A binder for this site on a polymerase nucleotidyl transferase domain-containing protein had to cover aromatic side chains while also satisfying the charged and polar groups among them. The target presented F73, W106 and F110 on helices and F46 and H96 on strands, along with R80, N105 and several acidic residues. The starting binder was a nanobody, numbered here sequentially along its chain, as is the target. All structures were computed, and every statement about binding rests on a prediction of interface quality rather than an experiment.

Target sequence: MRKNLVDISLRLHKEKRKYFENYKIYCKRIKEIAESILGEVKVLVFGSVIKNKHQPTSDIDVLIISENLPQNFDERARIRTEIKSKIAPFSPFQIHLSTPEEFDNWYKNFLKDEYEEV

Starting nanobody: QVQLVESGGGLVQPGGSLRLSCAASGFTFSRNPMSWVRQAPGEGFEWVSSIEPDGNTLDGDSAKGRFTTSRDDAKNTLYLQMSNLQPEDTGVYYCATYPPSRGKKGKISWGQGTQVTVSS

Structure prediction before any mutation:
């Protein structure tokens, strides 16, 4: 039993590394998924992965910007969950949603220029 | 009038922990995102983290793995649990929010800050 848990942990770690090494490909898929739900989107990647400073516990942060987002944050949570479910259940991607107005007036102030557009 | 009041700062040794609080009023706390931002002596502002109304958090690089942001909507209070503090974490910690203005884009509102000093 304990050997099986160690083997599972090592396999999950190896699979997680593939997402970090190939994040641009997965982010293009995330954009396609987001487009199917929200229509036209802009997708940004930020955090340690774009600086090549990620650690094994790191996330890959993806900001999806759409004019078609509902104002209700419970509905946004459902959209976020739908997008994440279509990527992979154990992926390190953290999905964040924003309107263009929220990006320009809130998130841009914190991210500055430390992001990549997909 | 938006009012944000930070507290919980202090002097701590390297490796120590602190919990900061931000008491909020003058807007609908539960419907607005909140952020922690810090400023080290002689430096610009550094984003620490953000938390959305649904609890979704975004962490800045310096905070990942060491700091946890949470909110208590019933108390209109934002929290930052800091652990394994190091001298480079020294600075003034501010909370911020972006509440909507009537018929206009909102502006970021800031608190007065609370001092965190990490020194041996």
């Amino acid at each position: 039993m304990r050997k099986n848990l160690v083997d599972i942990s090592l396999r999950l770690h190896k699979e997680k590394r593939k997402y970090f090494e190939n994040y641009k490909i997965y982010c293009k898929r995330i954009k396609e998924i987001a487009e199917s739900i929200l229509g036209e989107v802009k997708v940004l990647v930020f955090g340690s992965v774009i600086k090549n400073k990620h650690q094994p516990t790191s996330d890959i942060d993806v900001l999806i910007i759409s004019e078609n987002l509902p104002q209700n944050f419970d509905e946004r949570a459902r959209i976020r969950t739908e997008i994440k479910s279509k990527i992979a259940p154990f992926s390190p991607f953290q999905i964040h949603l924003s309107t263009p107005e929220e990006f320009d007036n809130w998130y841009k102030n914190f991210l500055k220029d430390e992001y990549e557009e997909v | 009038q938006v009012q944000l009041v930070e507290s919980g700062g202090g002097l701590v040794q390297p490796g120590g922990s602190l919990r900061l609080s931000c008491a909020a009023s003058g807007f609908t706390f539960s419907r607005n995102p909140m952020s922690w931002v810090r400023q080290a002596p002689g430096e610009g502002f550094e984003w620490v983290s953000s938390i959305e109304p649904d609890g979704n958090t975004l962490d800045g690089d310096s905070a990942k793995g060491r700091f946890t942001t949470s909110r208590d909507d019933a108390k209109n209070t934002l929290y930052l649990q800091m652990s394994n503090l190091q001298p480079e974490d020294t600075g003034v910690y501010y909370c911020a929010t972006y509440p909507p203005s009537r018929g206009k884009k909102g502006k970021i509102s800031w608190g007065q800050g609370t001092q965190v000093t990490v020194s041996s």

In the starting model, the nanobody's CDR1 and framework covered target W106 and F110, its CDR2 ran past target F73, R80 and H96, and its CDR3 met target N105 and W106. Each step made one substitution in the nanobody and compared it with the working design, the best one up to that point.

## Step 1: glutamine at 58

L58->Q, in CDR2, was predicted to bind much more weakly. The leucine had rested against target H96 and Y107, whereas the variant could not be placed reliably on the target. Glutamine puts a polar amide where a branched hydrocarbon had met the rings, and probably suited that surface poorly. The working design kept L58.

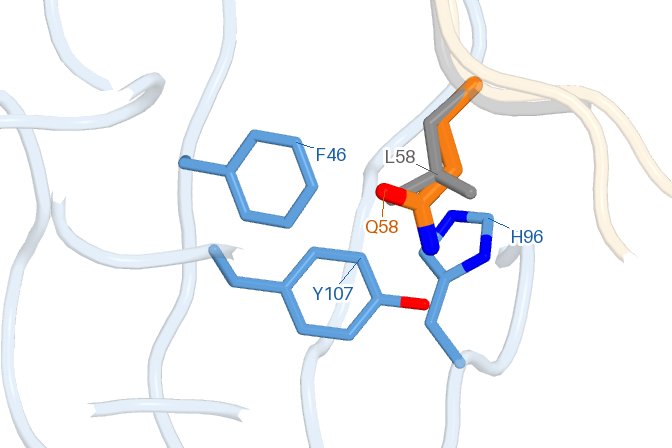
L58->Q near target F46, H96 and Y107, with the variant laid onto the earlier pose, the old side chain in gray, the new one in orange and target residues in blue. In every panel, a dashed line is a polar contact in that particular model; the description keeps to bonds found in a majority of the models.

## Step 2: arginine at 98

Predicted affinity decreased with Y98->R in CDR3. The tyrosine had hydrogen-bonded to target N105 and lain against both N105 and W106; with arginine, the binding geometry became uncertain. Arginine can also donate hydrogen bonds, but its flexible, charged side chain was probably a poor replacement for the ring. Y98 stayed.

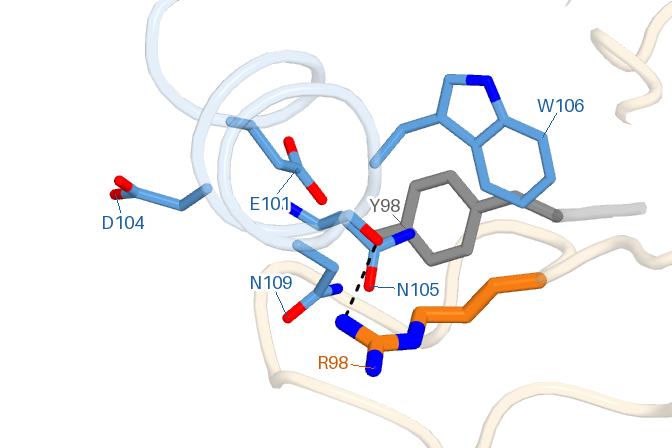
Y98->R with target E101, D104, N105, W106 and N109.

## Step 3: histidine at 34

For M34->H, in CDR1, the predicted effect was positive. Both side chains only grazed target W106, so the contacts did not explain the gain. This position usually points into a nanobody's core, and the substitution may have acted by adjusting the loop. H34 entered the working design.

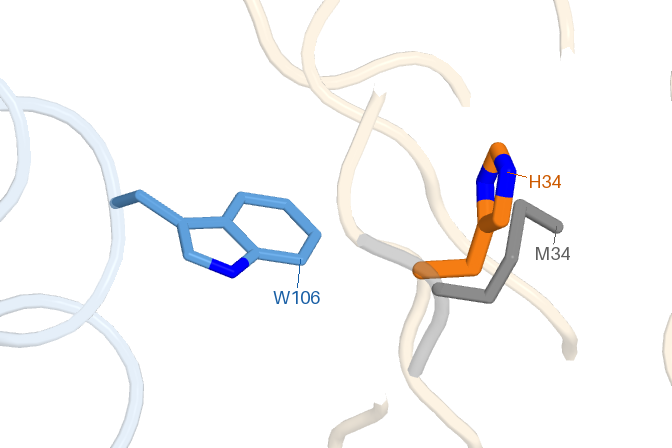
M34->H with target W106.

## Step 4: tryptophan at 105

The CDR3 substitution K105->W was predicted to weaken binding greatly. The nanobody's lysine had made only marginal contact with target N105, yet the variant had no dependable pose. The lost charge may have mattered near target E101, E102 and D104, or the indole may have disturbed the loop. The substitution was dropped.

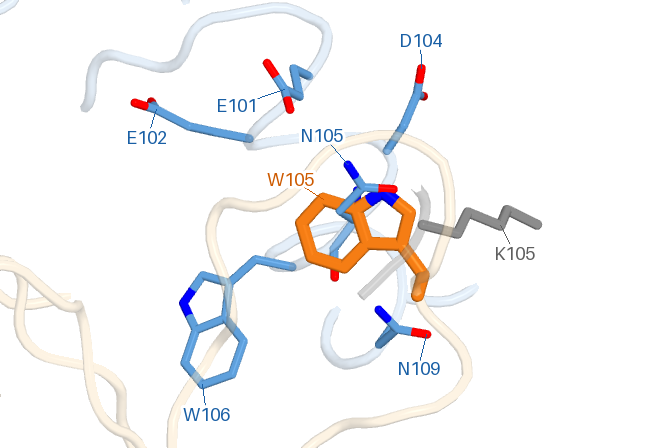
Nanobody K105->W, laid onto the earlier pose, with target E101, E102, D104, N105, W106 and N109.

## Step 5: leucine at 35

With S35->L in CDR1, the nanobody was predicted to bind far worse. The serine had fitted against target W106 and F110, and the leucine variant gave no trustworthy model of the complex. An aromatic patch can welcome a hydrophobic partner, but here there was probably too little room for one this large. S35 was retained.

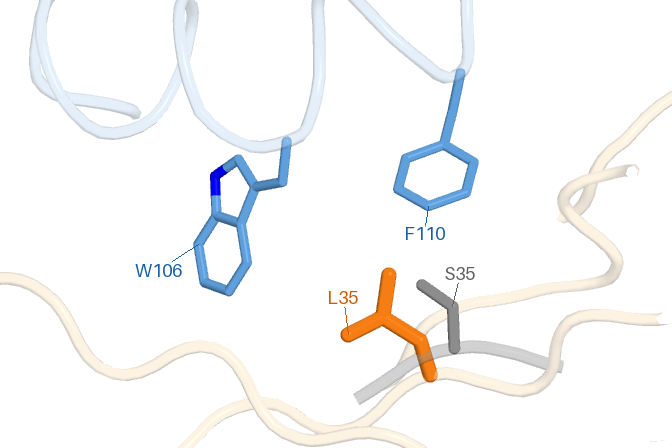
S35->L with target W106 and F110.

## Step 6: asparagine at 58

L58->N brought a large decrease in predicted affinity. The leucine's contacts with target H96 and Y107 again gave way to an uncertain pose. Amides of two different lengths had now fared alike, which suggested that this CDR2 position depended on nonpolar surface. The working design was unchanged.

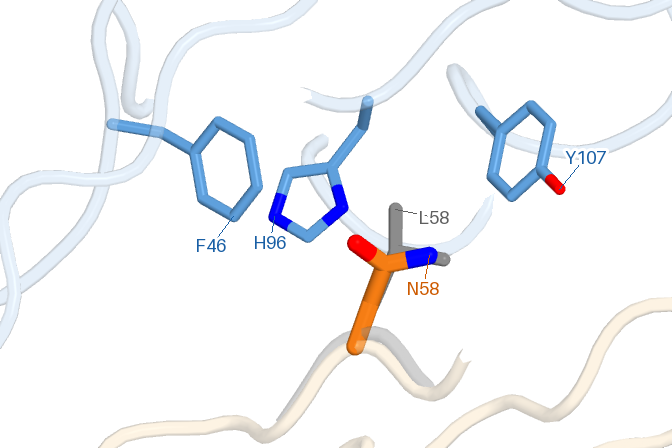
L58->N, laid onto the earlier pose, with target F46, H96 and Y107.

## Step 7: tryptophan at 56

The predicted effect of N56->W, in CDR2, was strongly negative. The asparagine had lain against target R80 and hydrogen-bonded to H96, while the variant found no convincing placement. An indole can stack with arginine, but its broad, fused rings may not have fitted this spot. The substitution was not carried forward.

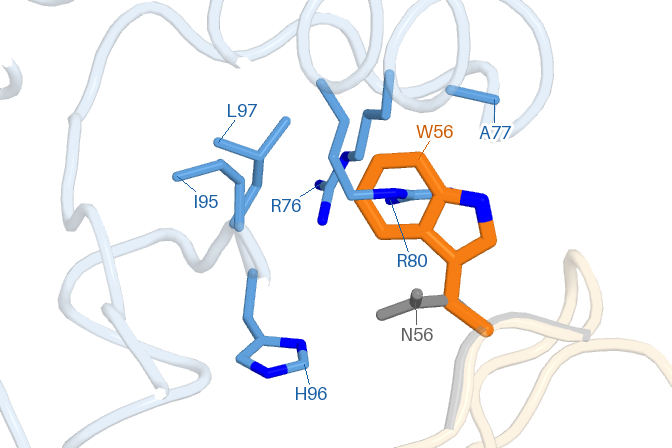
N56->W, laid onto the earlier pose, with target R76, A77, R80, I95, H96 and L97.

## Step 8: valine at 52

E52->V, also in CDR2, was predicted to bind much more weakly. In the working design the glutamate had touched target F73 and hydrogen-bonded to Y107, and in the starting model it had also paired with R80. No reliable pose remained with valine, which probably lacked both the reach and the polar end that this mixed surface called for. E52 stayed.

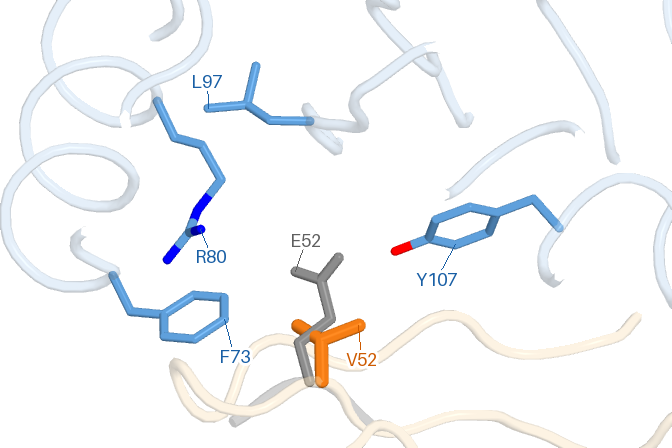
E52->V with target F73, R80, L97 and Y107.

## Step 9: glycine at 57

Predicted affinity decreased when CDR2 received T57->G. Threonine and glycine each had only a glancing contact with target H96, so no lost interaction accounted for the result. Glycine may have loosened the backbone between nanobody N56 and L58, both of which met the target directly. It was not kept.

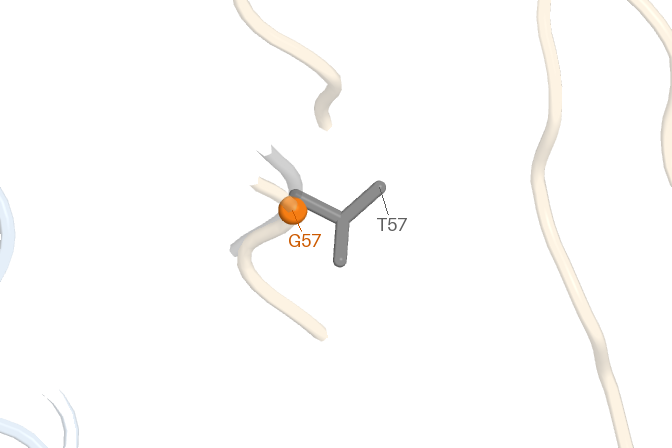
T57->G, with no target residue close enough to be drawn.

## Step 10: valine at 57

T57->V was predicted to strengthen binding greatly. Contact with target H96 remained marginal, again leaving the cause open. Valine keeps threonine's branched shape, replaces its hydroxyl with a methyl and favors an extended backbone. Taken with the glycine result, this suggested that the position worked by bracing CDR2. V57 joined H34 in the working design.

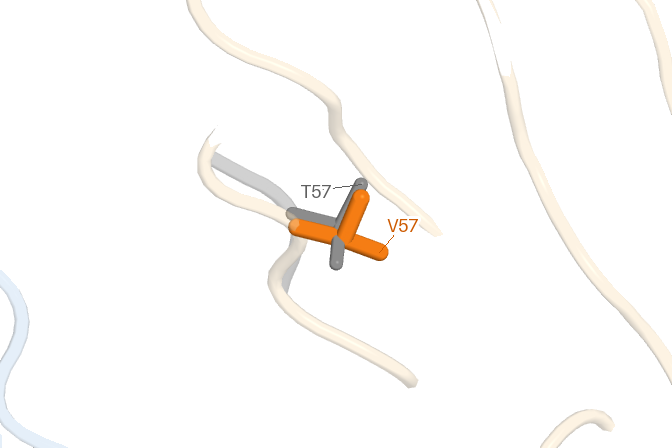
T57->V, with no target residue near enough to be shown.

## Step 11: glutamate at 54

The variant carrying D54->E in CDR2 was predicted to bind far worse. The aspartate had formed a salt bridge with target R80, but the glutamate variant could not be positioned with any certainty. Since the charge was preserved, the extra methylene had probably misplaced the carboxylate or upset the turn of the loop. D54 remained.

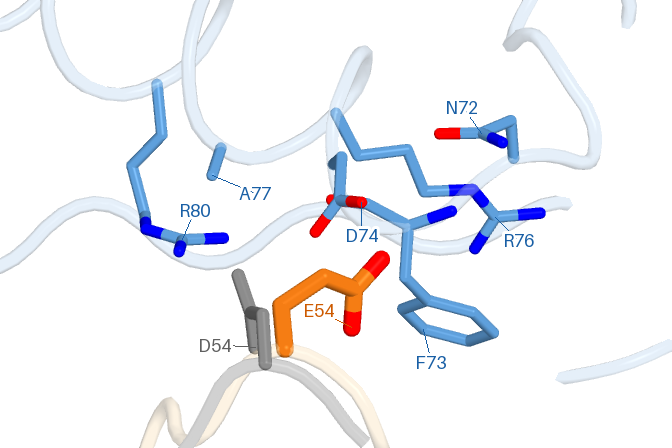
D54->E, laid onto the earlier pose, with target N72, F73, D74, R76, A77 and R80.

## Step 12: tyrosine at 97

T97->Y, at the base of CDR3, had a strongly negative predicted effect. The threonine had just brushed target W106, and the tyrosine made no consistent contact with the target. Elsewhere, nanobody P33 moved from target W106 to F73, nanobody S35 lost target F110, and nanobody F45 lost a backbone hydrogen bond to target K112. The ring seemed to have disturbed its neighbors without contributing a contact of its own, and it was discarded.

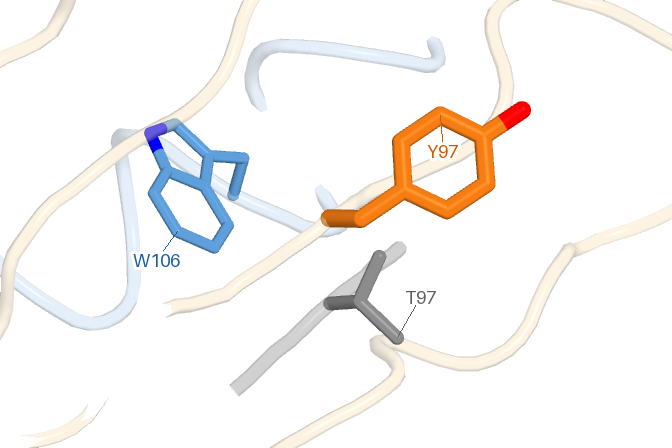
T97->Y with target W106.

## Step 13: threonine at 96

Predicted affinity fell sharply with A96->T in the nanobody's CDR3. Either residue made only faint contact with target W106, but nanobody I108 lost its contact with target N109. A branched side chain at the foot of the loop may have displaced residues farther along, although this small change in contacts hardly explained so large a decrease. A96 was kept.

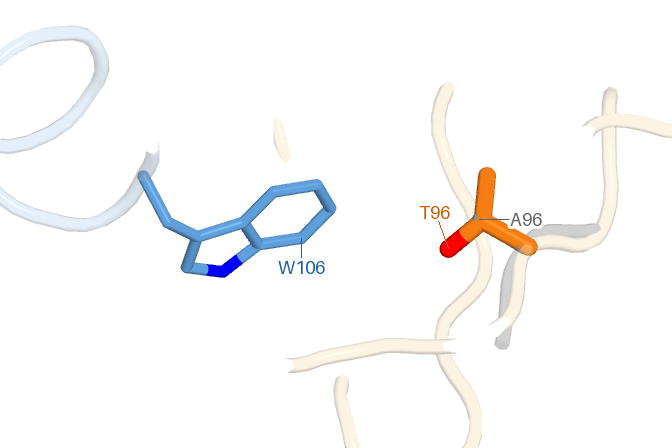
Nanobody A96->T with target W106, the old binder laid onto the new pose.

## Step 14: phenylalanine at 98

Y98->F was predicted to weaken binding substantially. The phenylalanine lay against target N105 and W106 as the tyrosine had, while the backbone hydrogen bond from nanobody F45 to target K112 disappeared. The missing hydroxyl was the only chemical difference, but the hydrogen bond to N105 seen at the start was absent from the working design's model, so its role was uncertain. With the arginine result, this suggested that both ring and hydroxyl mattered. Y98 stayed.

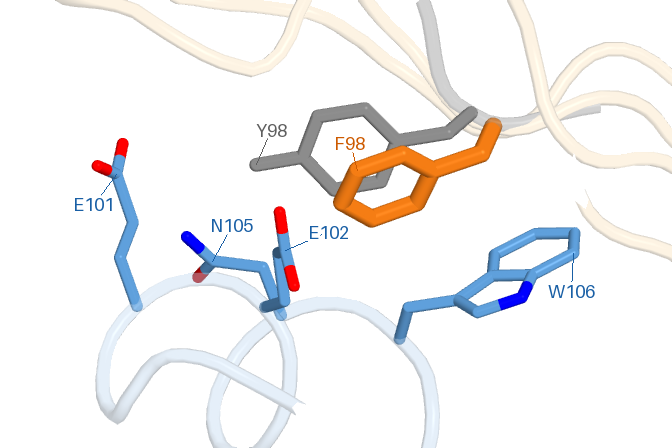
Y98->F with target E101, E102, N105 and W106.

## Step 15: tyrosine at 54

D54->Y was predicted to bind much more weakly. Removing the carboxylate ruled out the salt bridge with target R80, and the variant had no credible pose. Neither a longer acid nor an aromatic ring had replaced aspartate, which pointed to a need for its compact shape, perhaps together with its charge. The working design retained D54.

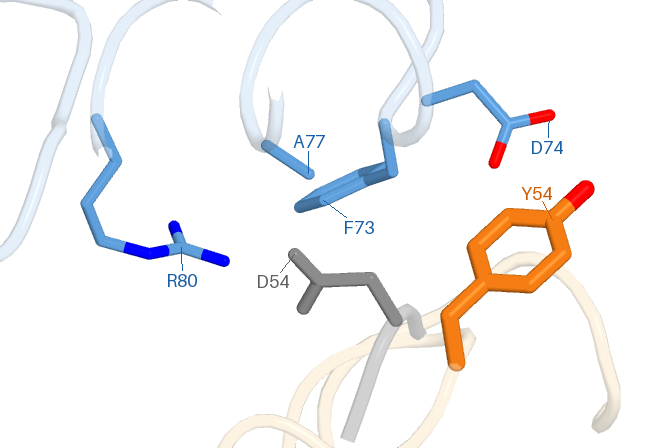
D54->Y with target F73, D74, A77 and R80.

## Step 16: tyrosine at 56

With N56->Y, predicted affinity increased. The tyrosine kept the contact with target R80 but gave up the hydrogen bond to H96, and the nanobody shifted on the target. Nanobody P33 moved from target W106 to F73, and framework residues V37 and W47 gained target W106 and H96, respectively. Nanobody S35 lost target F110, and the backbone hydrogen bond from nanobody F45 to target K112 was lost too.

A single ring may have fitted against the arginine where tryptophan's larger system had not, although tryptophan was tested before V57 was present. The same losses had accompanied the unfavorable T97->Y, so the new ring and the new framework contacts were the likelier sources of the gain. Y56 was carried forward.

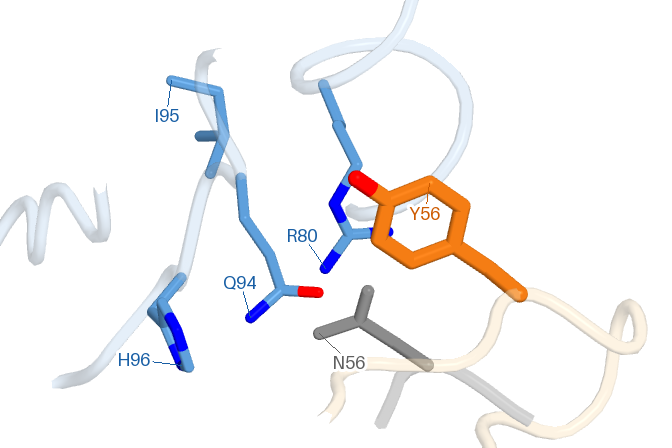
N56->Y with target R80, Q94, I95 and H96.

## The resulting design

The best design overall combined M34->H, T57->V and N56->Y. It was predicted to bind far more tightly than the starting nanobody, and its interface was modelled with confidence.

Final nanobody: QVQLVESGGGLVQPGGSLRLSCAASGFTFSRNPHSWVRQAPGEGFEWVSSIEPDGYVLDGDSAKGRFTTSRDDAKNTLYLQMSNLQPEDTGVYYCATYPPSRGKKGKISWGQGTQVTVSS

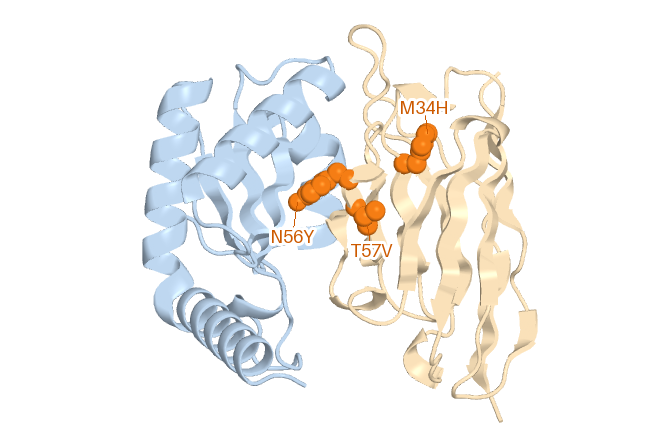
The whole final complex, with the target in pale blue, the nanobody in pale orange and the side chains that differ from the start as orange spheres.

## What this target wants

The predictions favored a close, largely nonpolar cover for the target's aromatic residues. In the final model, nanobody S35, V37, A96, Y98, I108 and W110 surrounded target W106, nanobody V37, F45 and W47 covered target F110, and nanobody P33, P53 and P99 met target F73. Within this cover, the preference was for small residues at 35 and 96 and for tyrosine at 98, which ended up hydrogen-bonded to target N105.

In CDR2, the predictions favored glutamate at 52 and tyrosine at 56 for target R80, and leucine at 58 against target Q94 and H96. Aspartate was preferred at 54, although E52 supplied the salt bridge to R80 in the final model. Valine at 57 and histidine at 34 were favored despite making almost no contact with the target.

The predictions argued against added bulk at nanobody positions 35, 96 and 97, tryptophan at 56 or 105, amides at 58, glycine at 57 and valine at 52. They also disfavored the seemingly conservative D54->E and Y98->F, so keeping a charge or a ring was not enough to preserve predicted binding.